# Reshaping a helical minibinder against a GRAM domain

The target was a GRAM domain-containing protein from Bacillaceae.

Target sequence: MKETAVYDGLANVFKGKEAVGGKLYLTNDALIHKAHAANVQKEDVVIPLSEITGVTPKKSFMVLPNRLVVHTKDGQDFVFVVYKRDVWMEKLTNKLVVS

Starting design: QHPEDFDEDVYFFIVDFYKAMVKYIKKKGGGDSKEARKLIRKARKIFRAFERAFKNGDKEAALELNQQFAQLELEIEQAVAKLQ

Here is the predicted structure of the unmutated complex.
Amino acid sequence: MKETAVYDGLANVFKGKEAVGGKLYLTNDALIHKAHAANVQKEDVVIPLSEITGVTPKKSFMVLPNRLVVHTKDGQDFVFVVYKRDVWMEKLTNKLVVS
Amino acid sequence: QHPEDFDEDVYFFIVDFYKAMVKYIKKKGGGDSKEARKLIRKARKIFRAFERAFKNGDKEAALELNQQFAQLELEIEQAVAKLQ
């Protein structure tokens, strides 16, 4: 149950050379990716909003606006492939600005 | 529940994703080389399976095939990077 999720949607996350399917959840304090049950070995990705330094929109195949790159304080980037990427950008930007 | 996870709008976005993938392979992934044709064939196989899963209402298969598309995207990016 996502008690505090304010927005969610289908998302793949890139982990090295592997794409992990699942759902992305925006809560009041974190961005959480939960892998589909079929992904045998995949841990959730939990990114506290306080650790996010920026969010960059990117394109797949140079034309499709479906990538959301989340930058964190330790220099790690998380690449999510999402539906309705501009909605994700708006939701995240609003949460990160309201601090 | 998430009934809109694979609604008609998402389906047509995936159609556009498939078309963009094929065009990109042809433009940046080796043109009509053997390697490019192999990638396009793989993309077509996944897309055809996705079409069937969506038509049949098989949401679990559709989720798996969407993940396979994302995996193929990474494979294509690596193949293109080797040509640069």

The 84-residue binder met the target mainly through its first and third helices. Helix 1 laid hydrophobic side chains against the target's loop residues Phe61, Met62, Leu64 and Tyr83. Helix 3 crossed the strands bearing target Leu10, Asn12 and Phe14, hydrogen bonded to nearby backbone and formed salt bridges with target Arg67.

All structures and binding effects described here were computed, not measured. Each step introduced mutations into the reference, the best design up to that point.

## Step 1: L63M and Q71D

With L63M and Q71D, the binder was predicted to grip the target less well. Met63 kept the leucine's contacts with target Leu10 and His36. Gln71, however, had hydrogen bonded to the backbone of target Lys17 and Ala19, whereas the shorter Asp71 only grazed Ala19. Unable to donate hydrogen bonds and placed near target Glu18, the aspartate was the likelier cause.

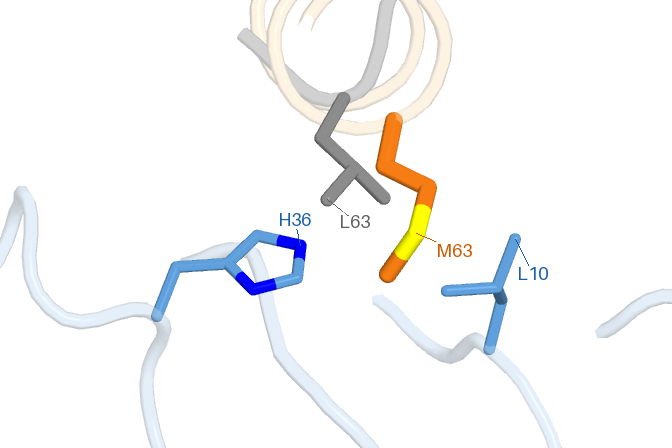
L63M beside target Leu10 and His36, with the old side chain gray, the new one orange and target residues blue. Here and below, any dashes link polar atoms that lie close in one sampled model; some don't hold up in repeat predictions, and the text doesn't count them.

## Step 2: F6Y and L74K

F6Y and L74K, placed in the reference, appeared strongly unfavorable to predicted binding. Binder Phe6 had rested on target Leu10, and Leu74 had nestled among target Phe14, Lys17, Glu18 and Ala19. The variant could not be positioned reliably. Putting a charge in that partly hydrophobic niche may have been costly, though the tyrosine could have contributed.

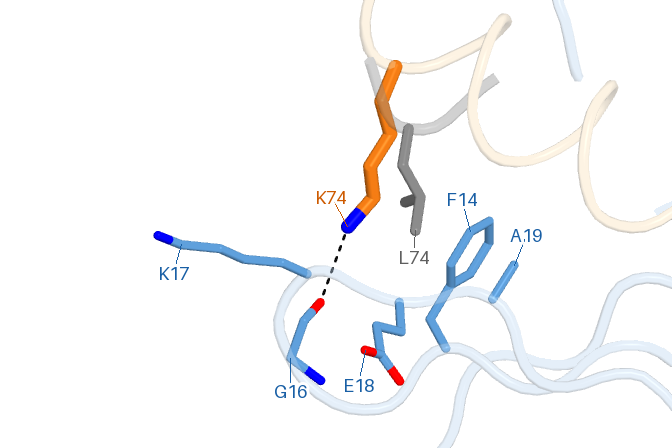
L74K with target Phe14, Lys17, Glu18 and Ala19.

## Step 3: H2F and V10L

Next came H2F and V10L, and predicted affinity held about level. Binder His2 had only skimmed target Asp8 and Lys23, and phenylalanine found no lasting partner. Leucine at binder position 10 leaned on target Tyr83 as valine had. The reference was unchanged.

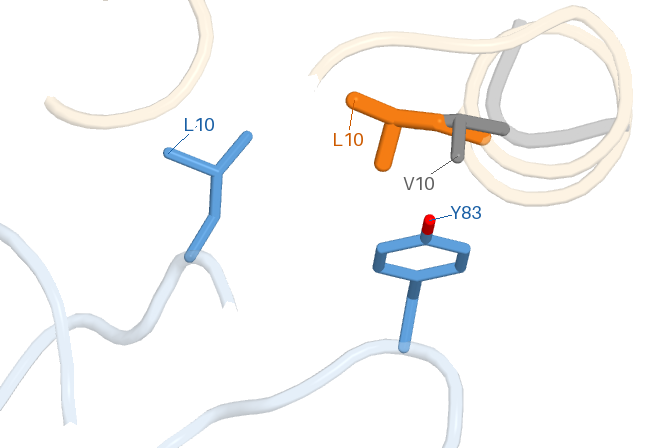
V10L near target Leu10 and Tyr83.

## Step 4: D9N and L74Q

With D9N and L74Q, the modelled grip weakened, and the binder's placement became uncertain. Its Asp9 had been marginal, just reaching target Tyr83, so suspicion fell on Leu74. A polar amide would be a poor substitute for leucine against target Phe14.

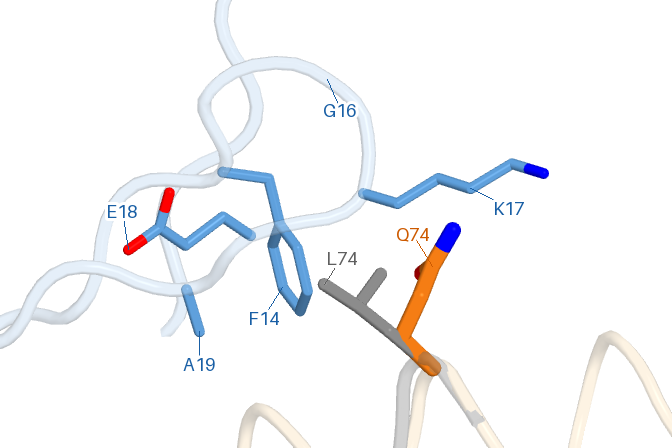
L74Q with target Phe14, Lys17, Glu18 and Ala19.

## Step 5: Q71H and E77T

Q71H and E77T seemed unfavorable to binding in the prediction. His71 retained the hydrogen bond to the backbone of target Ala19 but not that to Lys17. Thr77, short and neutral, could not replace the glutamate's salt bridge with target Arg67. Binder Gln67, Ile76 and Gln78 also lost packing, suggesting a looser fit along helix 3.

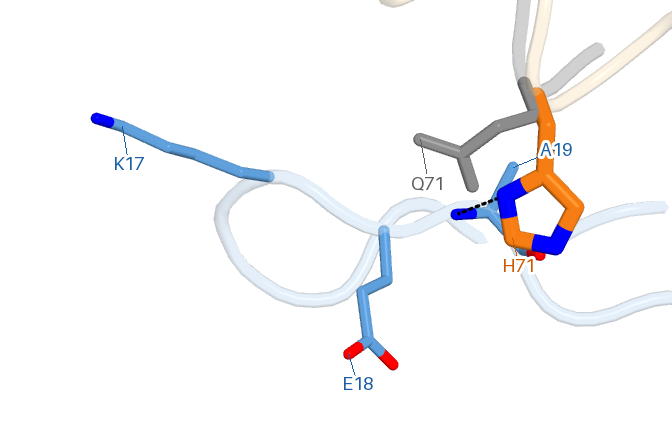
Q71H beside target Lys17, Glu18 and Ala19.

## Step 6: E64R and E73K

E64R and E73K followed, and predicted affinity fell sharply, leaving no dependable binding arrangement. Binder Glu64 had hardly reached target Ala38, but Glu73 had engaged target Ser60, Phe61 and Arg67. Lysine there would plausibly turn attraction to Arg67 into repulsion.

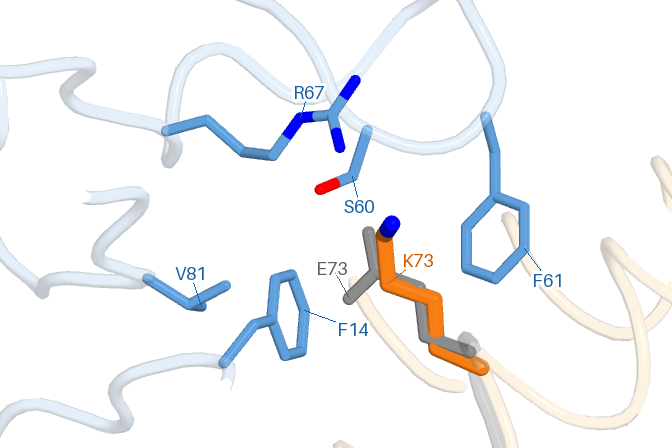
E73K near target Ser60, Phe61 and Arg67.

## Step 7: K59Y and L72A

With K59Y and L72A, the binder was expected to hold the target about as well as before. Neither position made persistent contact with the target, before or after. Binder Leu74 and Ile76 lost some packing without evident cost, and the starting design remained the reference.

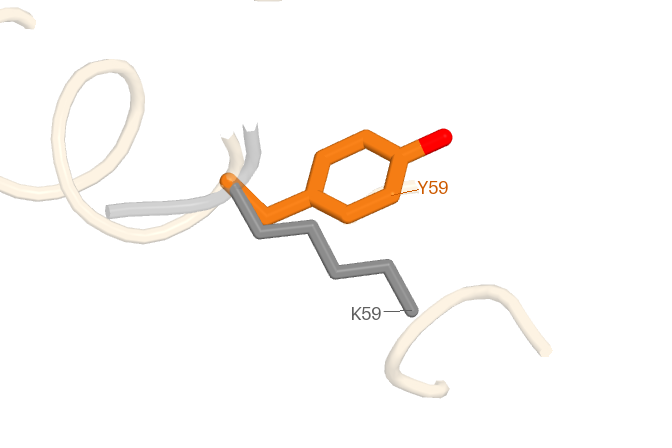
K59Y, with no target residue close enough to be drawn.

## Step 8: V10F and L63E

V10F and L63E appeared favorable to predicted binding, and this variant became the reference. Where valine had met only target Tyr83, the larger Phe10 also reached target Leu10 and made a backbone hydrogen bond to Tyr83. Glu63 stayed against target Leu10 but left His36. New hydrogen bonds linked binder Asp7 to target Tyr83 and binder Gln67 to the backbone of target Ala19. The gain could not be assigned to either mutation alone.

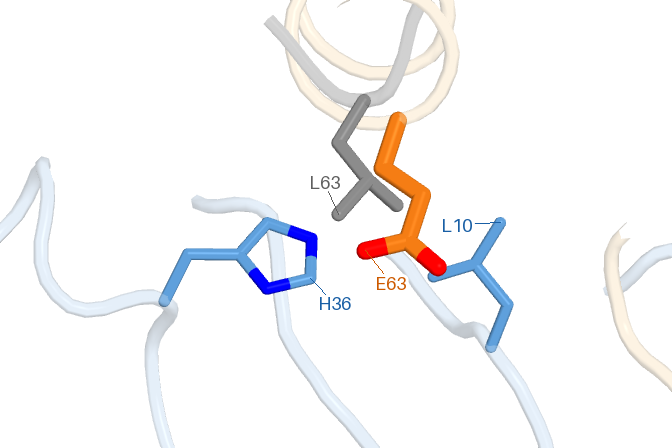
L63E beside target Leu10 and His36.

## Step 9: Y24L and N66R

Y24L and N66R were introduced, and computed affinity dropped steeply, with no trustworthy placement of the binder. Its Tyr24 had covered target Phe61 and Met62, while its Asn66 lay at the edge of target Leu10 and Asn12. Losing the aromatic surface, crowding the strands with a long arginine, or both could have been responsible.

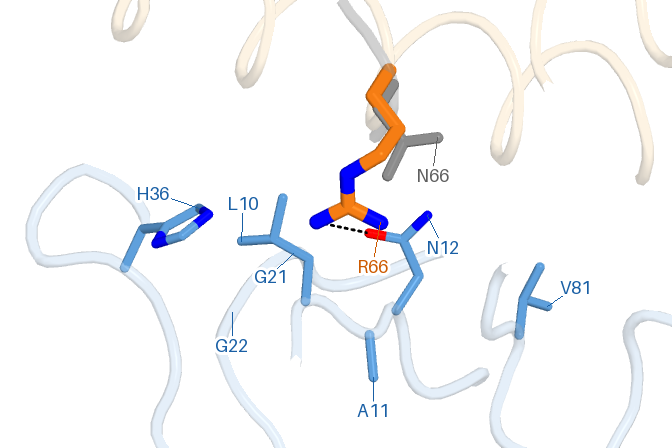
N66R near target Leu10, Asn12, His36 and Val81.

## Step 10: Q1F and L74W

With Q1F and L74W, the predicted grip was poorer. Binder position 1 remained peripheral. Trp74 still met target Phe14 and Lys17 but lost Glu18 and Ala19, and extra packing by binder Gln67 and Glu73 did not compensate. Together with the lysine and glutamine variants, this suggested a niche sensitive to shape as well as polarity.

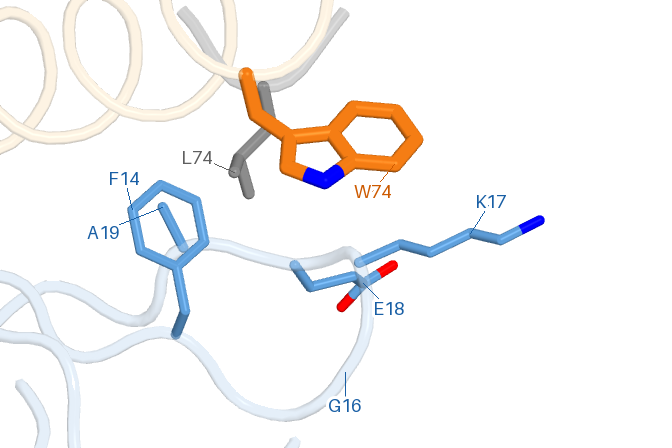
L74W with target Phe14, Lys17, Glu18 and Ala19.

## Step 11: F17L and E60D

F17L and E60D seemed to favor binding in the model, and both were carried forward. Leu17 preserved the contacts with target Phe61 and Leu64, while binder position 60 stayed clear of the target. Target Leu64 exchanged binder Ala20 for Phe13 as a partner, and binder Glu73 gained a hydrogen bond to target Asn66. The smaller leucine may have let this loop settle differently, although it was not tested alone.

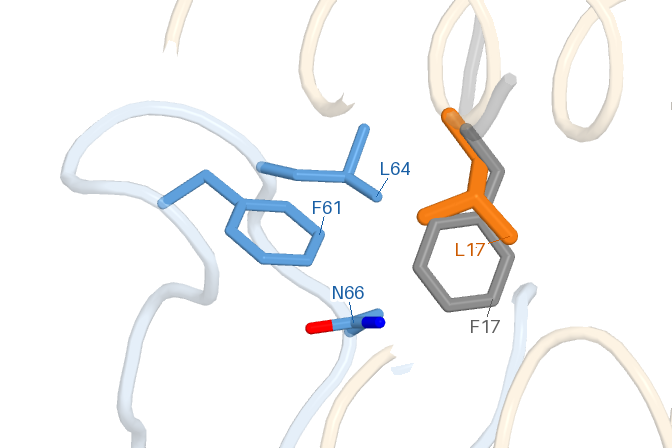
F17L beside target Phe61, Leu64 and Asn66.

## Step 12: E4R, F10V and A70G

E4R, F10V and A70G came next. Predicted affinity improved, giving a new reference. Binder position 4 shifted from brushing target Tyr83 to brushing Lys84. The restored Val10 kept target Tyr83 but released Leu10, against which binder Asp5 and Phe6 now lay, and binder Asp7 formed a salt bridge with target Lys84.

Gly70 gave up alanine's packing on target Asn12, and binder Asn66 and Gln67 also lost contacts. A better seated N-terminal loop may have outweighed these losses, but the individual contributions were unresolved.

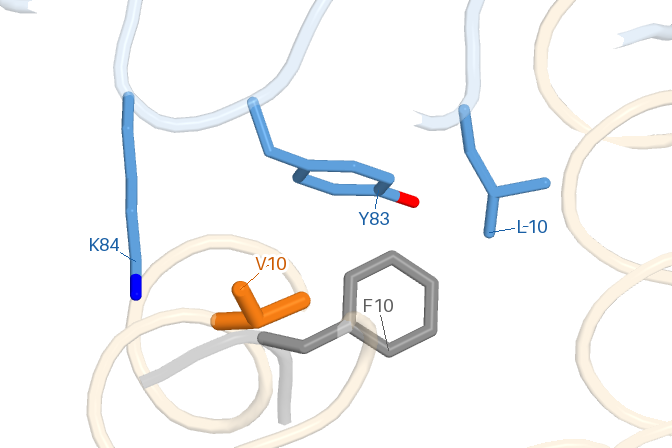
F10V near target Leu10, Tyr83 and Lys84.

## Step 13: I14A and K59Y

With I14A and K59Y, the binder was predicted to grip better, and both mutations entered the reference. Ile14 had pressed against target Tyr83, which Ala14 scarcely reached, and Tyr59 again had no steady partner. The contacts did not explain the improvement.

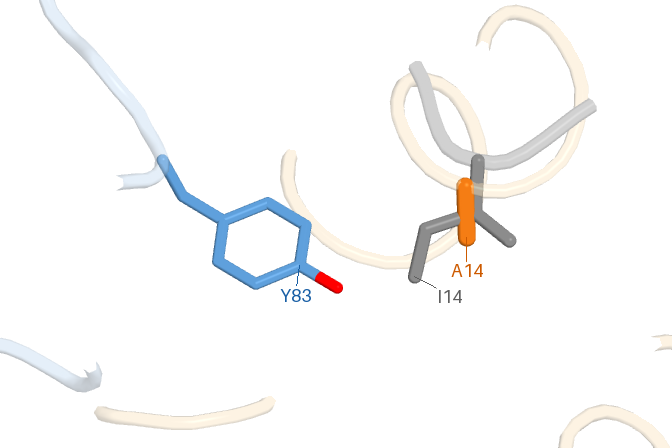
I14A beside target Tyr83.

## Step 14: D7S, A20R and N66A

D7S, A20R and N66A appeared highly unfavorable to computed binding, and no convincing complex emerged. In the reference, binder Asp7 paired with target Lys84, and Ala20 sat against target Phe61. Binder Asn66 by now lay against target Leu10 and hydrogen bonded to target Asn12 and Tyr83. The mutations removed these polar side chains and put a bulky charge beside a hydrophobic loop, so any of them could have contributed.

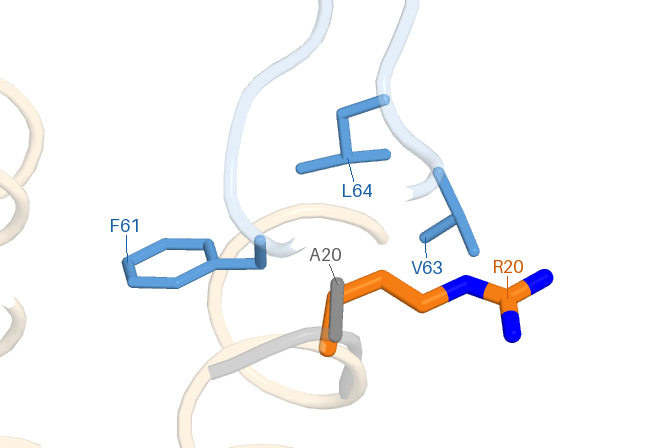
A20R near target Phe61, Val63 and Leu64.

## Step 15: R4S and E73M

R4S and E73M were applied, and predicted affinity was essentially maintained, so the reference stood. Binder Arg4 had come to pair with target Asp8 while lying near the like charge of Lys23; serine lost both interactions. Met73 gave up the glutamate's polar bonds to target Ser60, Asn66 and Arg67, but kept Phe61 and added Val81. Hydrophobic packing may have made up for the lost bonds.

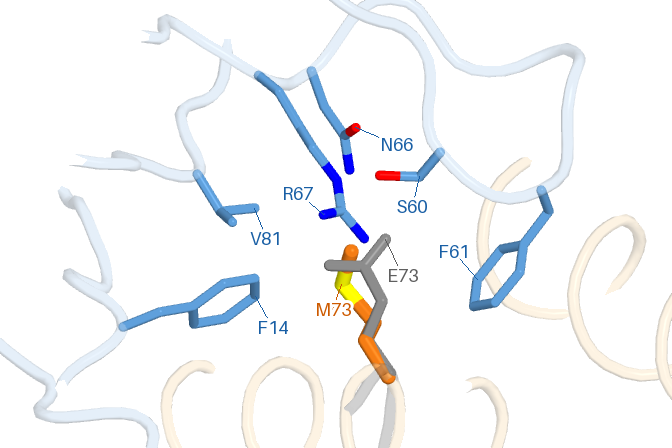
E73M near target Phe61, Arg67 and Val81.

## Step 16: R4S and D7S

With R4S and D7S, the expected grip was weaker. Ser4 again lacked a partner, and Ser7 only grazed target Lys84, with which the aspartate had formed a salt bridge. Because R4S had been tolerated alongside E73M, losing Asp7 was the more likely cause, though the two losses may have added together.

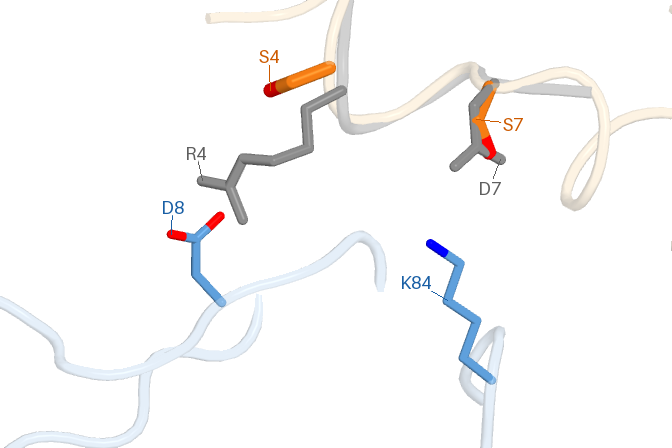
R4S and D7S with target Asp8 and Lys84.

## The final design and what the target favors

The best design was the reference established in step 13, carrying E4R, I14A, F17L, K59Y, E60D, L63E and A70G. It was predicted to bind far better than the starting design, with a confidently modelled interface.

Final design: QHPRDFDEDVYFFAVDLYKAMVKYIKKKGGGDSKEARKLIRKARKIFRAFERAFKNGDYDAAEELNQQFGQLELEIEQAVAKLQ

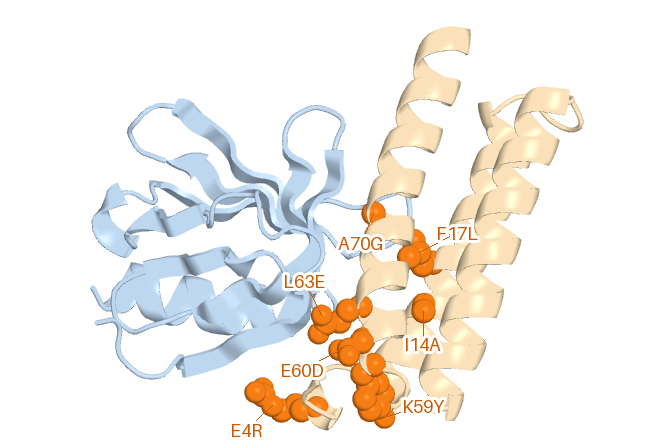
The whole final complex, with the target pale blue, the binder pale orange and side chains that differ from the start as orange spheres.

Since mutations always came in groups, preferences at single positions remain inferences. The predictions favored a hydrophobic helix 1, with binder Phe13, Leu17, Ala20, Met21 and Tyr24 covering the target loop around Phe61 and Leu64, and Val10 against target Tyr83. More bulk was not consistently better, as improved designs carried smaller residues at binder positions 14, 17 and 70.

On helix 3, they favored leucine at position 74 beside target Phe14, and amide side chains at positions 66, 67 and 71 to hydrogen bond with the target's backbone and polar groups. Acidic residues suited binder positions 7 and 77, facing target Lys84 and Arg67, while position 73 accepted glutamate or methionine. The predictions argued against positive charges at binder positions 20, 66 and 73, against polar or oversized replacements for Leu74, and against giving up the hydrogen bonds of Gln71.